Client: The target is a class I cytochrome c from Rhodothermus, or one domain of it; proteins of this family carry electrons by means of a bound heme. The starting binder is a 79-residue minibinder.
Target sequence: MRTLQVVLLGLAVLAACRSEGQTPSASSEDQVLQLGRRVFQNYCATCHQPNGQGVPGIYPPLTPNEWVQGDKGRLIRLVLHGAQGEMKVGEEVYNNVMTAHDFLTDEQIAAVLTFIRQNFGNQADPVTPEEVAAVRAASRQQGPWDPAVLWEQTGIPQGGD
Starting binder sequence: MTPEERRVALKHARHFLIAFEYAQEQGNPNDPASMGFIVRGLRVQAADDPELRAMLDEMPDDPAEFEARFKEFIRKLEQ

This is the structural model for those sequences.
Amino acid sequence: MRTLQVVLLGLAVLAACRSEGQTPSASSEDQVLQLGRRVFQNYCATCHQPNGQGVPGIYPPLTPNEWVQGDKGRLIRLVLHGAQGEMKVGEEVYNNVMTAHDFLTDEQIAAVLTFIRQNFGNQADPVTPEEVAAVRAASRQQGPWDPAVLWEQTGIPQGGD
Amino acid sequence: MTPEERRVALKHARHFLIAFEYAQEQGNPNDPASMGFIVRGLRVQAADDPELRAMLDEMPDDPAEFEARFKEFIRKLEQ
């Protein structure tokens, strides 16, 4: 669909573009969610499915549960370094491998976790790149987490000495 | 690979295949990035096995071809 994007027209608009002296209105919150959706589609959706429902008995849903809506530091650790072994999500127990996503940038991880925490029926606080960076610096573990151990790993490190 | 490492990798691969086929049954195409991601994870698990790594390095981008080759990889892990 084309607006008059022709924009004389310029080229001052954006988000969509560049035409008259203003960008198309998109909040920084909207830009984060757009990035988060893209990261989700690329790296999460095959296992958790595009609708976040997971795969029965195999991959947990991303609908409201204690992992998705709980402690941000724990969730960041989970995504950065992955997990393997038994994991209780709500009333169900899963026994799977979630691959580490530590190759993603702090911005990408913050965006996808914000997207997850605000979609699929969730309404939880956004995650910031600074929170991801703090957790990454403090959790240089290279192997996957045991979910029982990970459950106790909470909070965002304050950084610094 | 130790027997435990092989068991974990096999579970990992089998579960991904289930999710891959489930997505297709739901009408959701599998993205090449997701296929590359799982290959990357499995390649780390198979770091000390040249034959398994070679199979992973040769995974195609086409979903149908990927599925067939990924099943072959699983069969190799089962040995």
Where does the binder sit, and how is "better" judged?

Consultant: The site combines a target helix, with Asn42, Tyr43, Thr46 and Cys47, and loops that bring in Gln49, Pro50, Ile58, Tyr59, Asn95 to Val97, and Thr99 to Phe103. It is mostly polar and aromatic, and the binder covers it with two helices and the loop between them. The structures are models, and each verdict on binding comes from a score computed on a predicted interface, not from a measurement.

Client: The first step puts tyrosine in place of Ser34, on the binder's second helix. How does it fare?

Consultant: It is predicted to be harmful, so the working design stays as it is. Ser34 hydrogen-bonds through its side chain to target Thr46 and to the backbone of target Asn42, and its own backbone also bonds to that of Asn42. With tyrosine, the model no longer settles on a reliable placement. The likely problem is size: a bulky ring replaces a very small side chain.

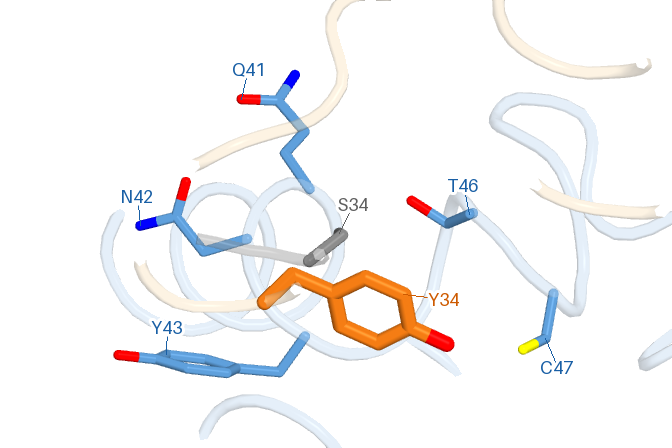
Tyrosine in place of Ser34, with the old side chain in gray, the new one in orange and target residues Gln41, Asn42, Tyr43, Thr46 and Cys47 in blue. Each close-up shows one of several predicted models, with close polar atoms joined by dashes; a bond that most other predictions lack is treated as absent in the text.

Client: And proline in place of Ala23, on the first helix?

Consultant: Predicted affinity decreases sharply, and the substitution is dropped. Ala23 makes only slight contact with target Gln49, so little is lost there directly. Proline, however, tends to break helices, which may be why the model finds no trustworthy pose.

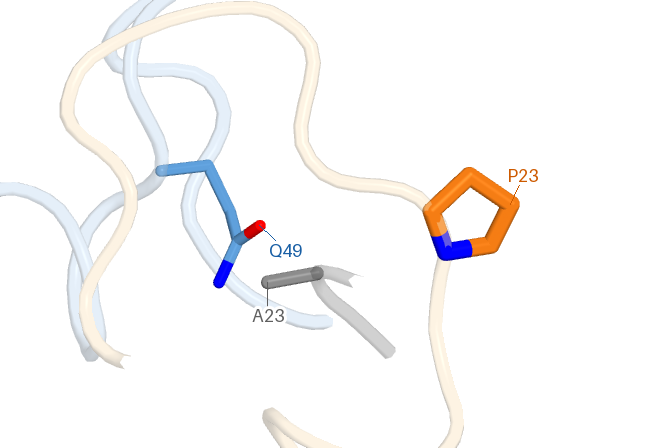
Proline in place of Ala23, laid onto the earlier design's pose, near target Gln49.

Client: The next step makes two substitutions: phenylalanine in place of Ala19 on the first helix, and leucine in place of Asn28 in the loop.

Consultant: The pair underperforms by a wide margin in silico, and the working design is unchanged. Ala19 rests against target Tyr59, and Asn28 against target Pro50. The model cannot place the double variant with confidence. Phenylalanine may be too large for the spot that alanine fills, but the two changes are not separated.

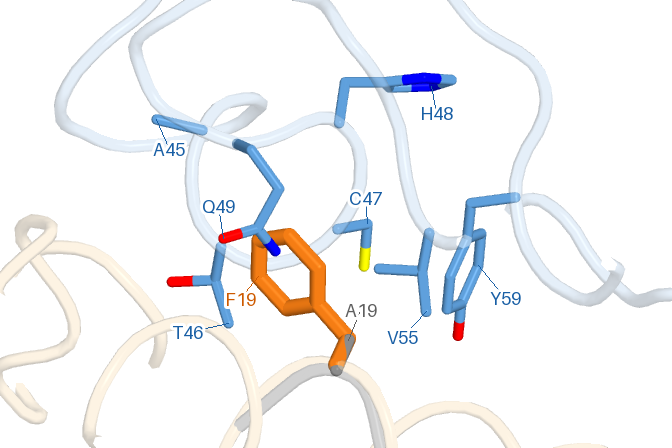
Phenylalanine in place of Ala19, laid onto the earlier design's pose, with target residues Ala45, Thr46, Cys47, His48, Gln49, Val55 and Tyr59.

Client: What about arginine in place of Phe37, on the second helix?

Consultant: The variant is much less likely to bind, by the model, and is not kept. Phe37 lies against target Tyr43, Thr99, His101 and Phe103, a largely aromatic patch. Arginine brings a positive charge and loses the aromatic ring, probably a poor exchange here, and the predicted pose becomes unreliable.

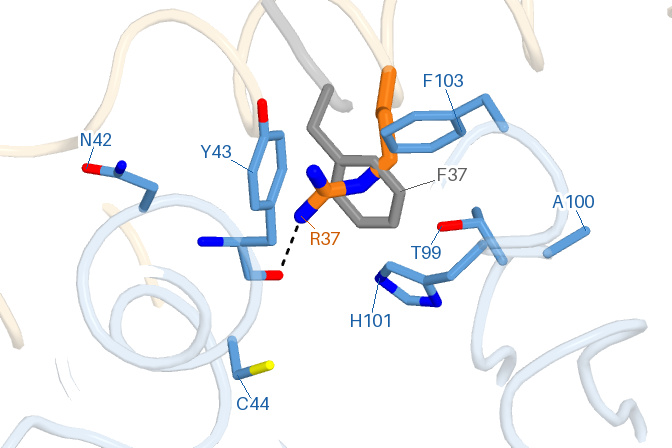
Arginine in place of Phe37, with target residues Asn42, Tyr43, Cys44, Thr99, Ala100, His101 and Phe103.

Client: Then threonine in place of Ala19, together with asparagine in place of Ser34.

Consultant: Together they are expected to reduce affinity, so neither is carried forward. The starting contacts are those already described: Ala19 on target Tyr59, and Ser34 bonded to target Asn42 and Thr46. No dependable pose comes back. Both new side chains are larger than the old ones, which may matter, though this step cannot say which does the damage.

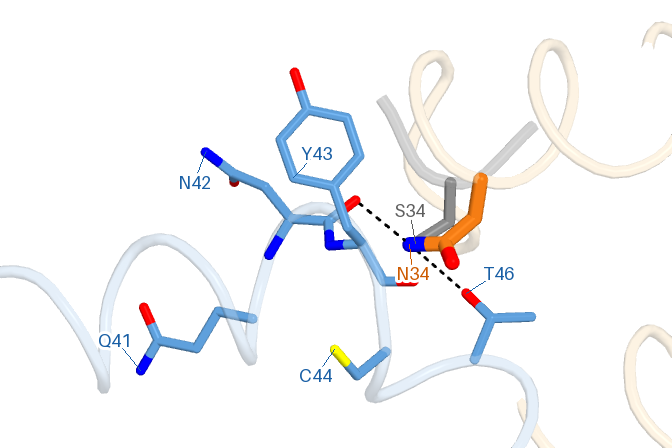
Asparagine in place of Ser34, with target residues Gln41, Asn42, Tyr43, Cys44 and Thr46.

Client: Isoleucine in place of His15, on the first helix?

Consultant: Harmful, according to the prediction, and the working design keeps its histidine. His15 touches target Ile58, Tyr59 and Asn96, and hydrogen-bonds to Asn96. Isoleucine's side chain cannot form that bond, a plausible reason for the loss of a reliable pose.

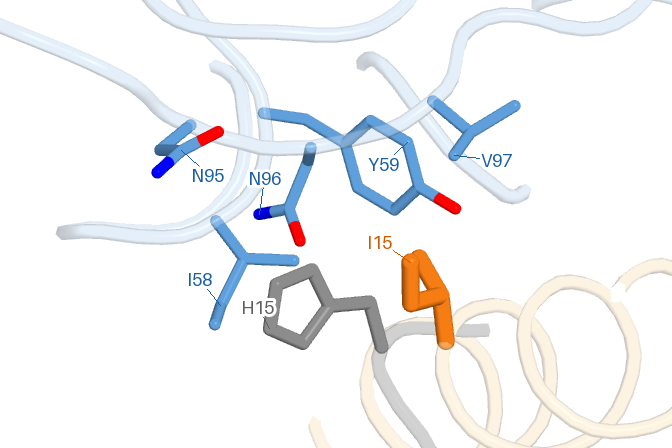
Isoleucine in place of His15, with target residues Ile58, Tyr59, Asn95, Asn96 and Val97.

Client: Histidine in place of Phe20, also on the first helix?

Consultant: This variant underperforms the working design in silico and is set aside. Phe20 only grazes target Thr46, and the model gives no firm placement for the histidine version. So small a contact does not explain the drop.

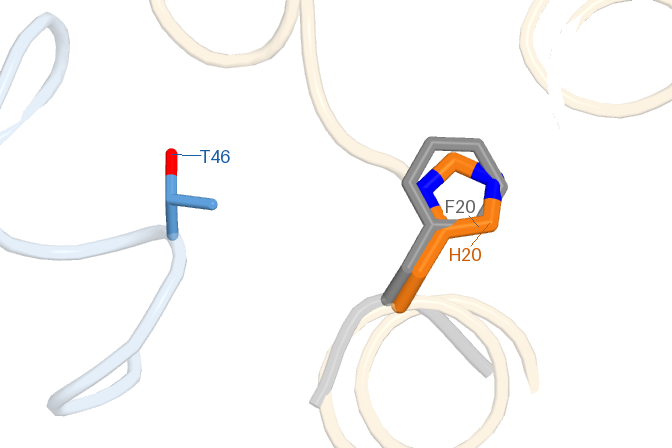
Histidine in place of Phe20, near target Thr46.

Client: Phenylalanine in place of His12?

Consultant: Predicted affinity falls a long way, and His12 remains. It leans on target Val97 and hydrogen-bonds to target Thr99. Phenylalanine could still cover a greasy residue, but its side chain cannot hydrogen-bond, which may be part of why the pose is no longer trustworthy.

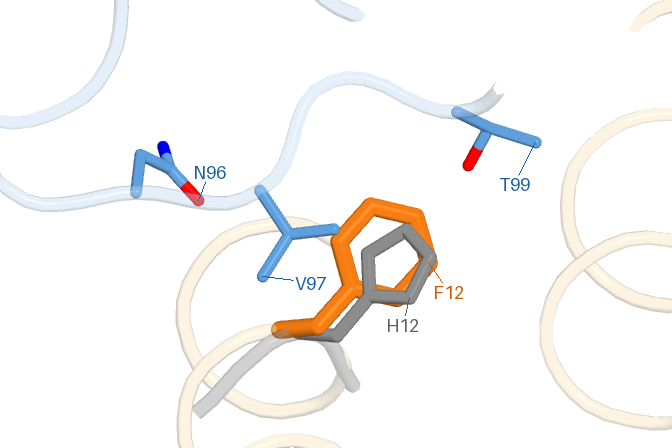
Phenylalanine in place of His12, laid onto the earlier design's pose, with target residues Asn96, Val97 and Thr99.

Client: Leucine in place of Phe16, again on the first helix?

Consultant: It is predicted to be helpful, and leucine joins the working design. Phe16 packs against target Thr46 and Cys47, while its backbone hydrogen-bonds to target Tyr59. Leucine gives up the packing but keeps the backbone bond. Elsewhere, the side chain of Lys11 now bonds to the backbone of target Asn95, and Ile38 reaches Thr46. A smaller side chain may let the helix sit better.

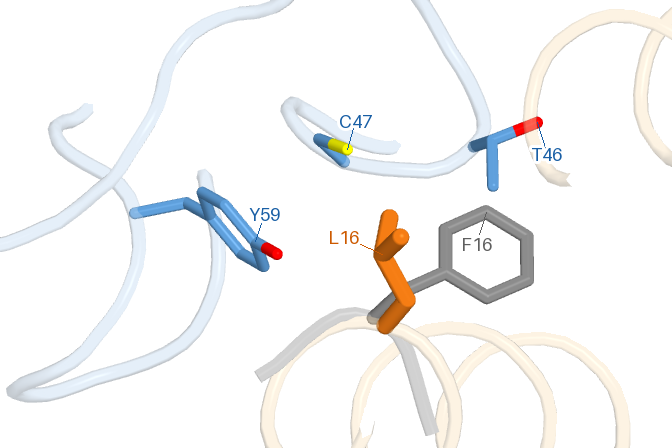
Leucine in place of Phe16, with target residues Thr46, Cys47 and Tyr59.

Client: Three substitutions come next: serine in place of His15, alanine in place of Ser34, and serine in place of Asp49, which lies in a loop.

Consultant: The trio outperforms the working design in silico, and all three are carried forward. Ser15 keeps the hydrogen bond to target Asn96 and the contact with Tyr59, but no longer packs on Ile58. Ala34 loses its side-chain bonds and touches target Asn42 and Thr46 only lightly. Position 49 has no lasting target contact before or after. The contacts lost outnumber those gained, so they do not explain the improvement, and no single change can be credited.

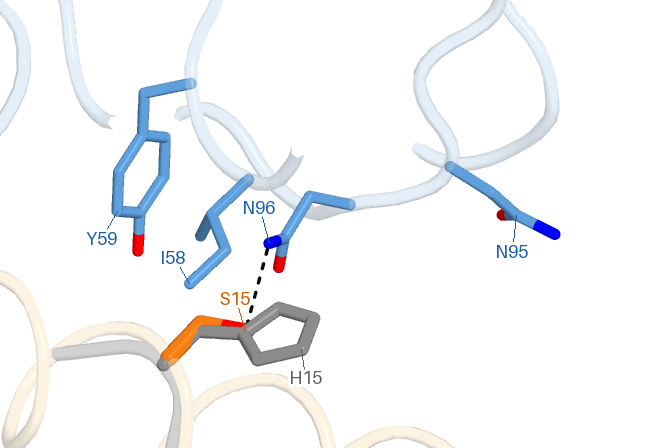
Serine in place of His15, with target residues Ile58, Tyr59, Asn95 and Asn96.

Client: Now isoleucine in place of Lys11, near the start of the first helix.

Consultant: The model rates it much less likely to bind, and lysine stays. Its side chain hydrogen-bonds to the backbone of target Asn95; isoleucine cannot, and merely brushes target Asn96. Phe37 also loses its contact with target Thr99. Losing a polar, charged group beside the asparagines is the probable cause.

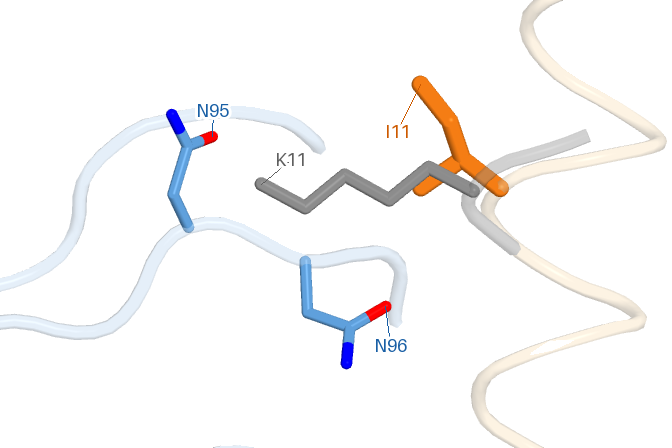
Isoleucine in place of Lys11, with target residues Asn95 and Asn96.

Client: Another set of three, all on the first helix: tryptophan in place of Ile18, threonine in place of Ala19, and asparagine in place of Tyr22.

Consultant: As a set they are predicted to be severely harmful, and none is kept. Ile18 packs on target Ile58, Ala19 on Tyr59, and Tyr22 on Gln49 and Val55. The model offers no believable pose for the variant. Three neighboring contacts change size or polarity at once, so the blame cannot be divided.

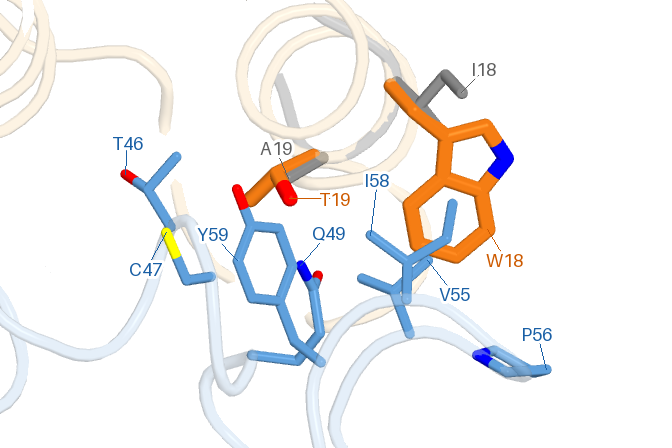
Tryptophan in place of Ile18 and threonine in place of Ala19, laid onto the earlier design's pose, with target residues Thr46, Cys47, Gln49, Val55, Pro56, Ile58 and Tyr59.

Client: Threonine in place of Gly41, on the second helix?

Consultant: This one looks harmless: predicted affinity is about the same, and the working design keeps glycine. Either residue just grazes target Thr99. Around it, Phe37 and Ile38 gain contact with target Thr46, while Phe37 leaves Thr99 and His101 and Ala33 leaves Asn42. These gains and losses may roughly cancel.

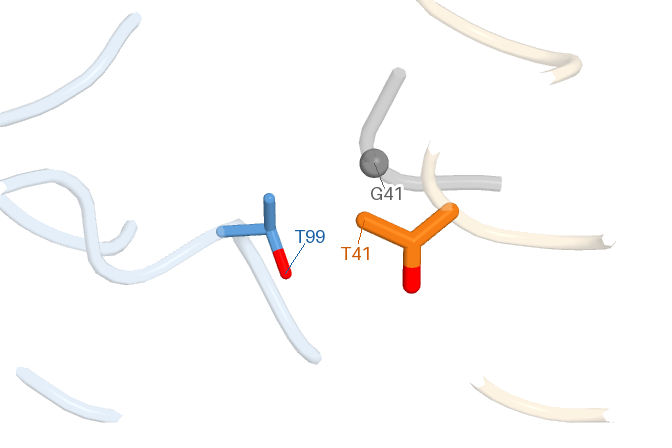
Threonine in place of Gly41, near target Thr99.

Client: Aspartate in place of Ala23?

Consultant: Affinity is expected to drop steeply, so alanine stays. Its light touch on target Gln49 disappears, the whole binder shifts in the model, and Val8 lets go of target Gln84. Aspartate is larger and negatively charged, and either property may be unwelcome at this position.

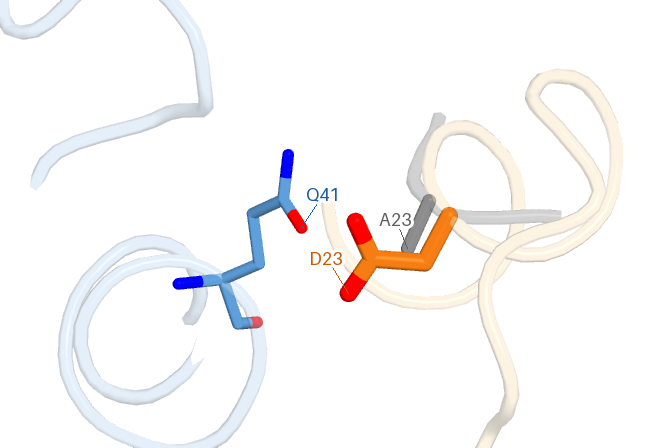
Aspartate in place of Ala23, with the old binder laid onto the new pose, near target Gln41.

Client: Next, glutamine in place of His12, with proline in place of Ala33 on the second helix.

Consultant: The pair is predicted to be strongly helpful, and both enter the working design. Gln12 still packs on target Val97. Pro33 keeps the contact with target Asn42 and adds Tyr43. The backbones of Ala19 and Ala23 now hydrogen-bond to target Gln49, though Val8 loses Gln84. Proline is often tolerated near the start of a helix, where position 33 lies, but the two effects are not isolated.

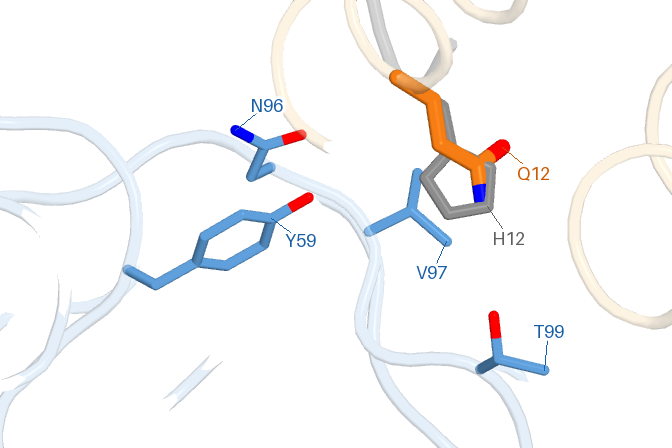
Glutamine in place of His12, with target residues Tyr59, Asn96, Val97 and Thr99.

Client: Does leucine in place of Ala23 change the picture?

Consultant: It does, for the worse: the variant falls far behind in silico and is rejected. Leucine packs on target Thr46 and Pro50, yet the backbone bonds from positions 19 and 23 to target Gln49 vanish. Asn28 also loses Pro50, and Pro33 loses Asn42. The extra bulk probably pushes the helix away from its close fit.

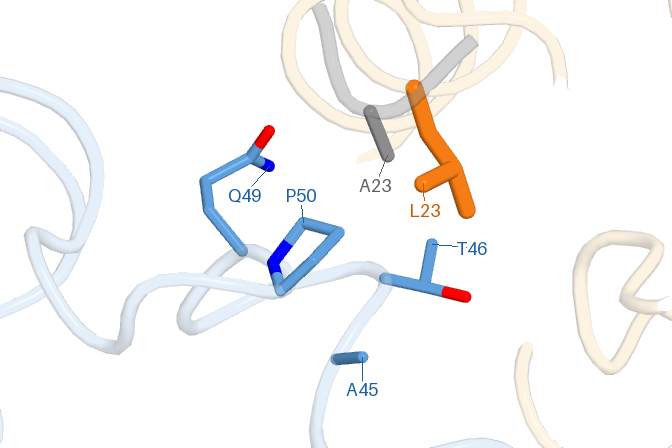
Leucine in place of Ala23, with target residues Ala45, Thr46, Gln49 and Pro50.

Client: Isoleucine in place of Lys11 comes up again, now on the improved working design.

Consultant: The substitution is again predicted to be very harmful, and lysine remains. Isoleucine packs on target Asn96 and Val97, and Gln12 gains a hydrogen bond to Thr99. Against that, Lys11's bond to the Asn95 backbone is lost, as are the backbone bonds to Gln49 and a bond from Asn30 to Thr46. Greasy contact apparently does not make up for lost polar ones.

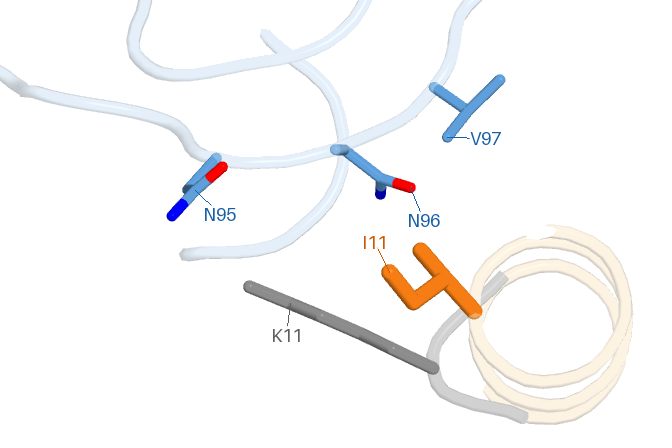
Isoleucine in place of Lys11 on the improved working design, with target residues Asn95, Asn96 and Val97.

Client: And the same lysine change joined by alanine in place of Pro32 and phenylalanine in place of Arg40, both on the second helix?

Consultant: By the model, this trio is far less likely to bind, and the working design stands. Ile11 touches target Asn96 without replacing the bond to Asn95. Position 32 has no steady target contact either way, and Phe40 still packs on target Phe103, as Arg40 does. The backbone bonds to Gln49 go again. Losing lysine is the likeliest cause, since it does similar harm alone, but the other two changes are untested by themselves.

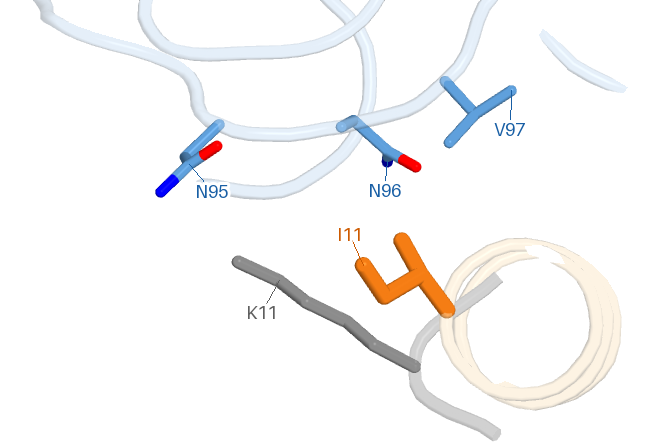
Isoleucine in place of Lys11, from the step that also changes Pro32 and Arg40, with target residues Asn95, Asn96 and Val97.

Client: Which design comes out best overall?

Consultant: The one formed when Gln12 and Pro33 join Ser15, Leu16, Ala34 and Ser49. It is predicted to bind far better than the starting binder, and the model places its interface with confidence.
Best design sequence: MTPEERRVALKQARSLLIAFEYAQEQGNPNDPPAMGFIVRGLRVQAADSPELRAMLDEMPDDPAEFEARFKEFIRKLEQ

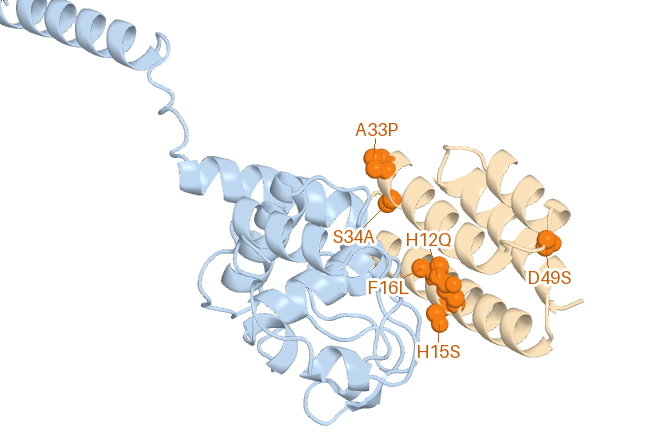
The whole final complex, with the target in pale blue, the binder in pale orange and the side chains that differ from the start as orange spheres.

Client: So what does this target want from a binder?

Consultant: The predictions favor a polar edge, a snug first helix and an aromatic anchor. At the edge, position 11 wants lysine, bonded to the backbone of target Asn95; isoleucine fails there each time. Position 12 suits glutamine against Val97, and position 15 a small serine bonded to Asn96, though both arrive alongside other changes. Phenylalanine at 12 and isoleucine at 15 each do harm alone.

Along the first helix, leucine is favored over phenylalanine at 16, and phenylalanine over histidine at 20. Position 23 wants alanine, close enough for its backbone to reach Gln49: proline, aspartate and leucine all fail badly. Alanine also seems best at 19, but its replacements are only tried in company, as are those of Ile18 and Tyr22.

On the second helix, Phe37 is the anchor against Tyr43, Thr99, His101 and Phe103, and arginine is a poor substitute. Proline at 33 and alanine at 34 belong to the best design, though neither is tested alone; tyrosine at 34 is harmful. Arg40 covers Phe103, and its value remains unsettled. Above all, the predictions advise against trading Lys11 for a greasy side chain or adding bulk or charge at Ala23.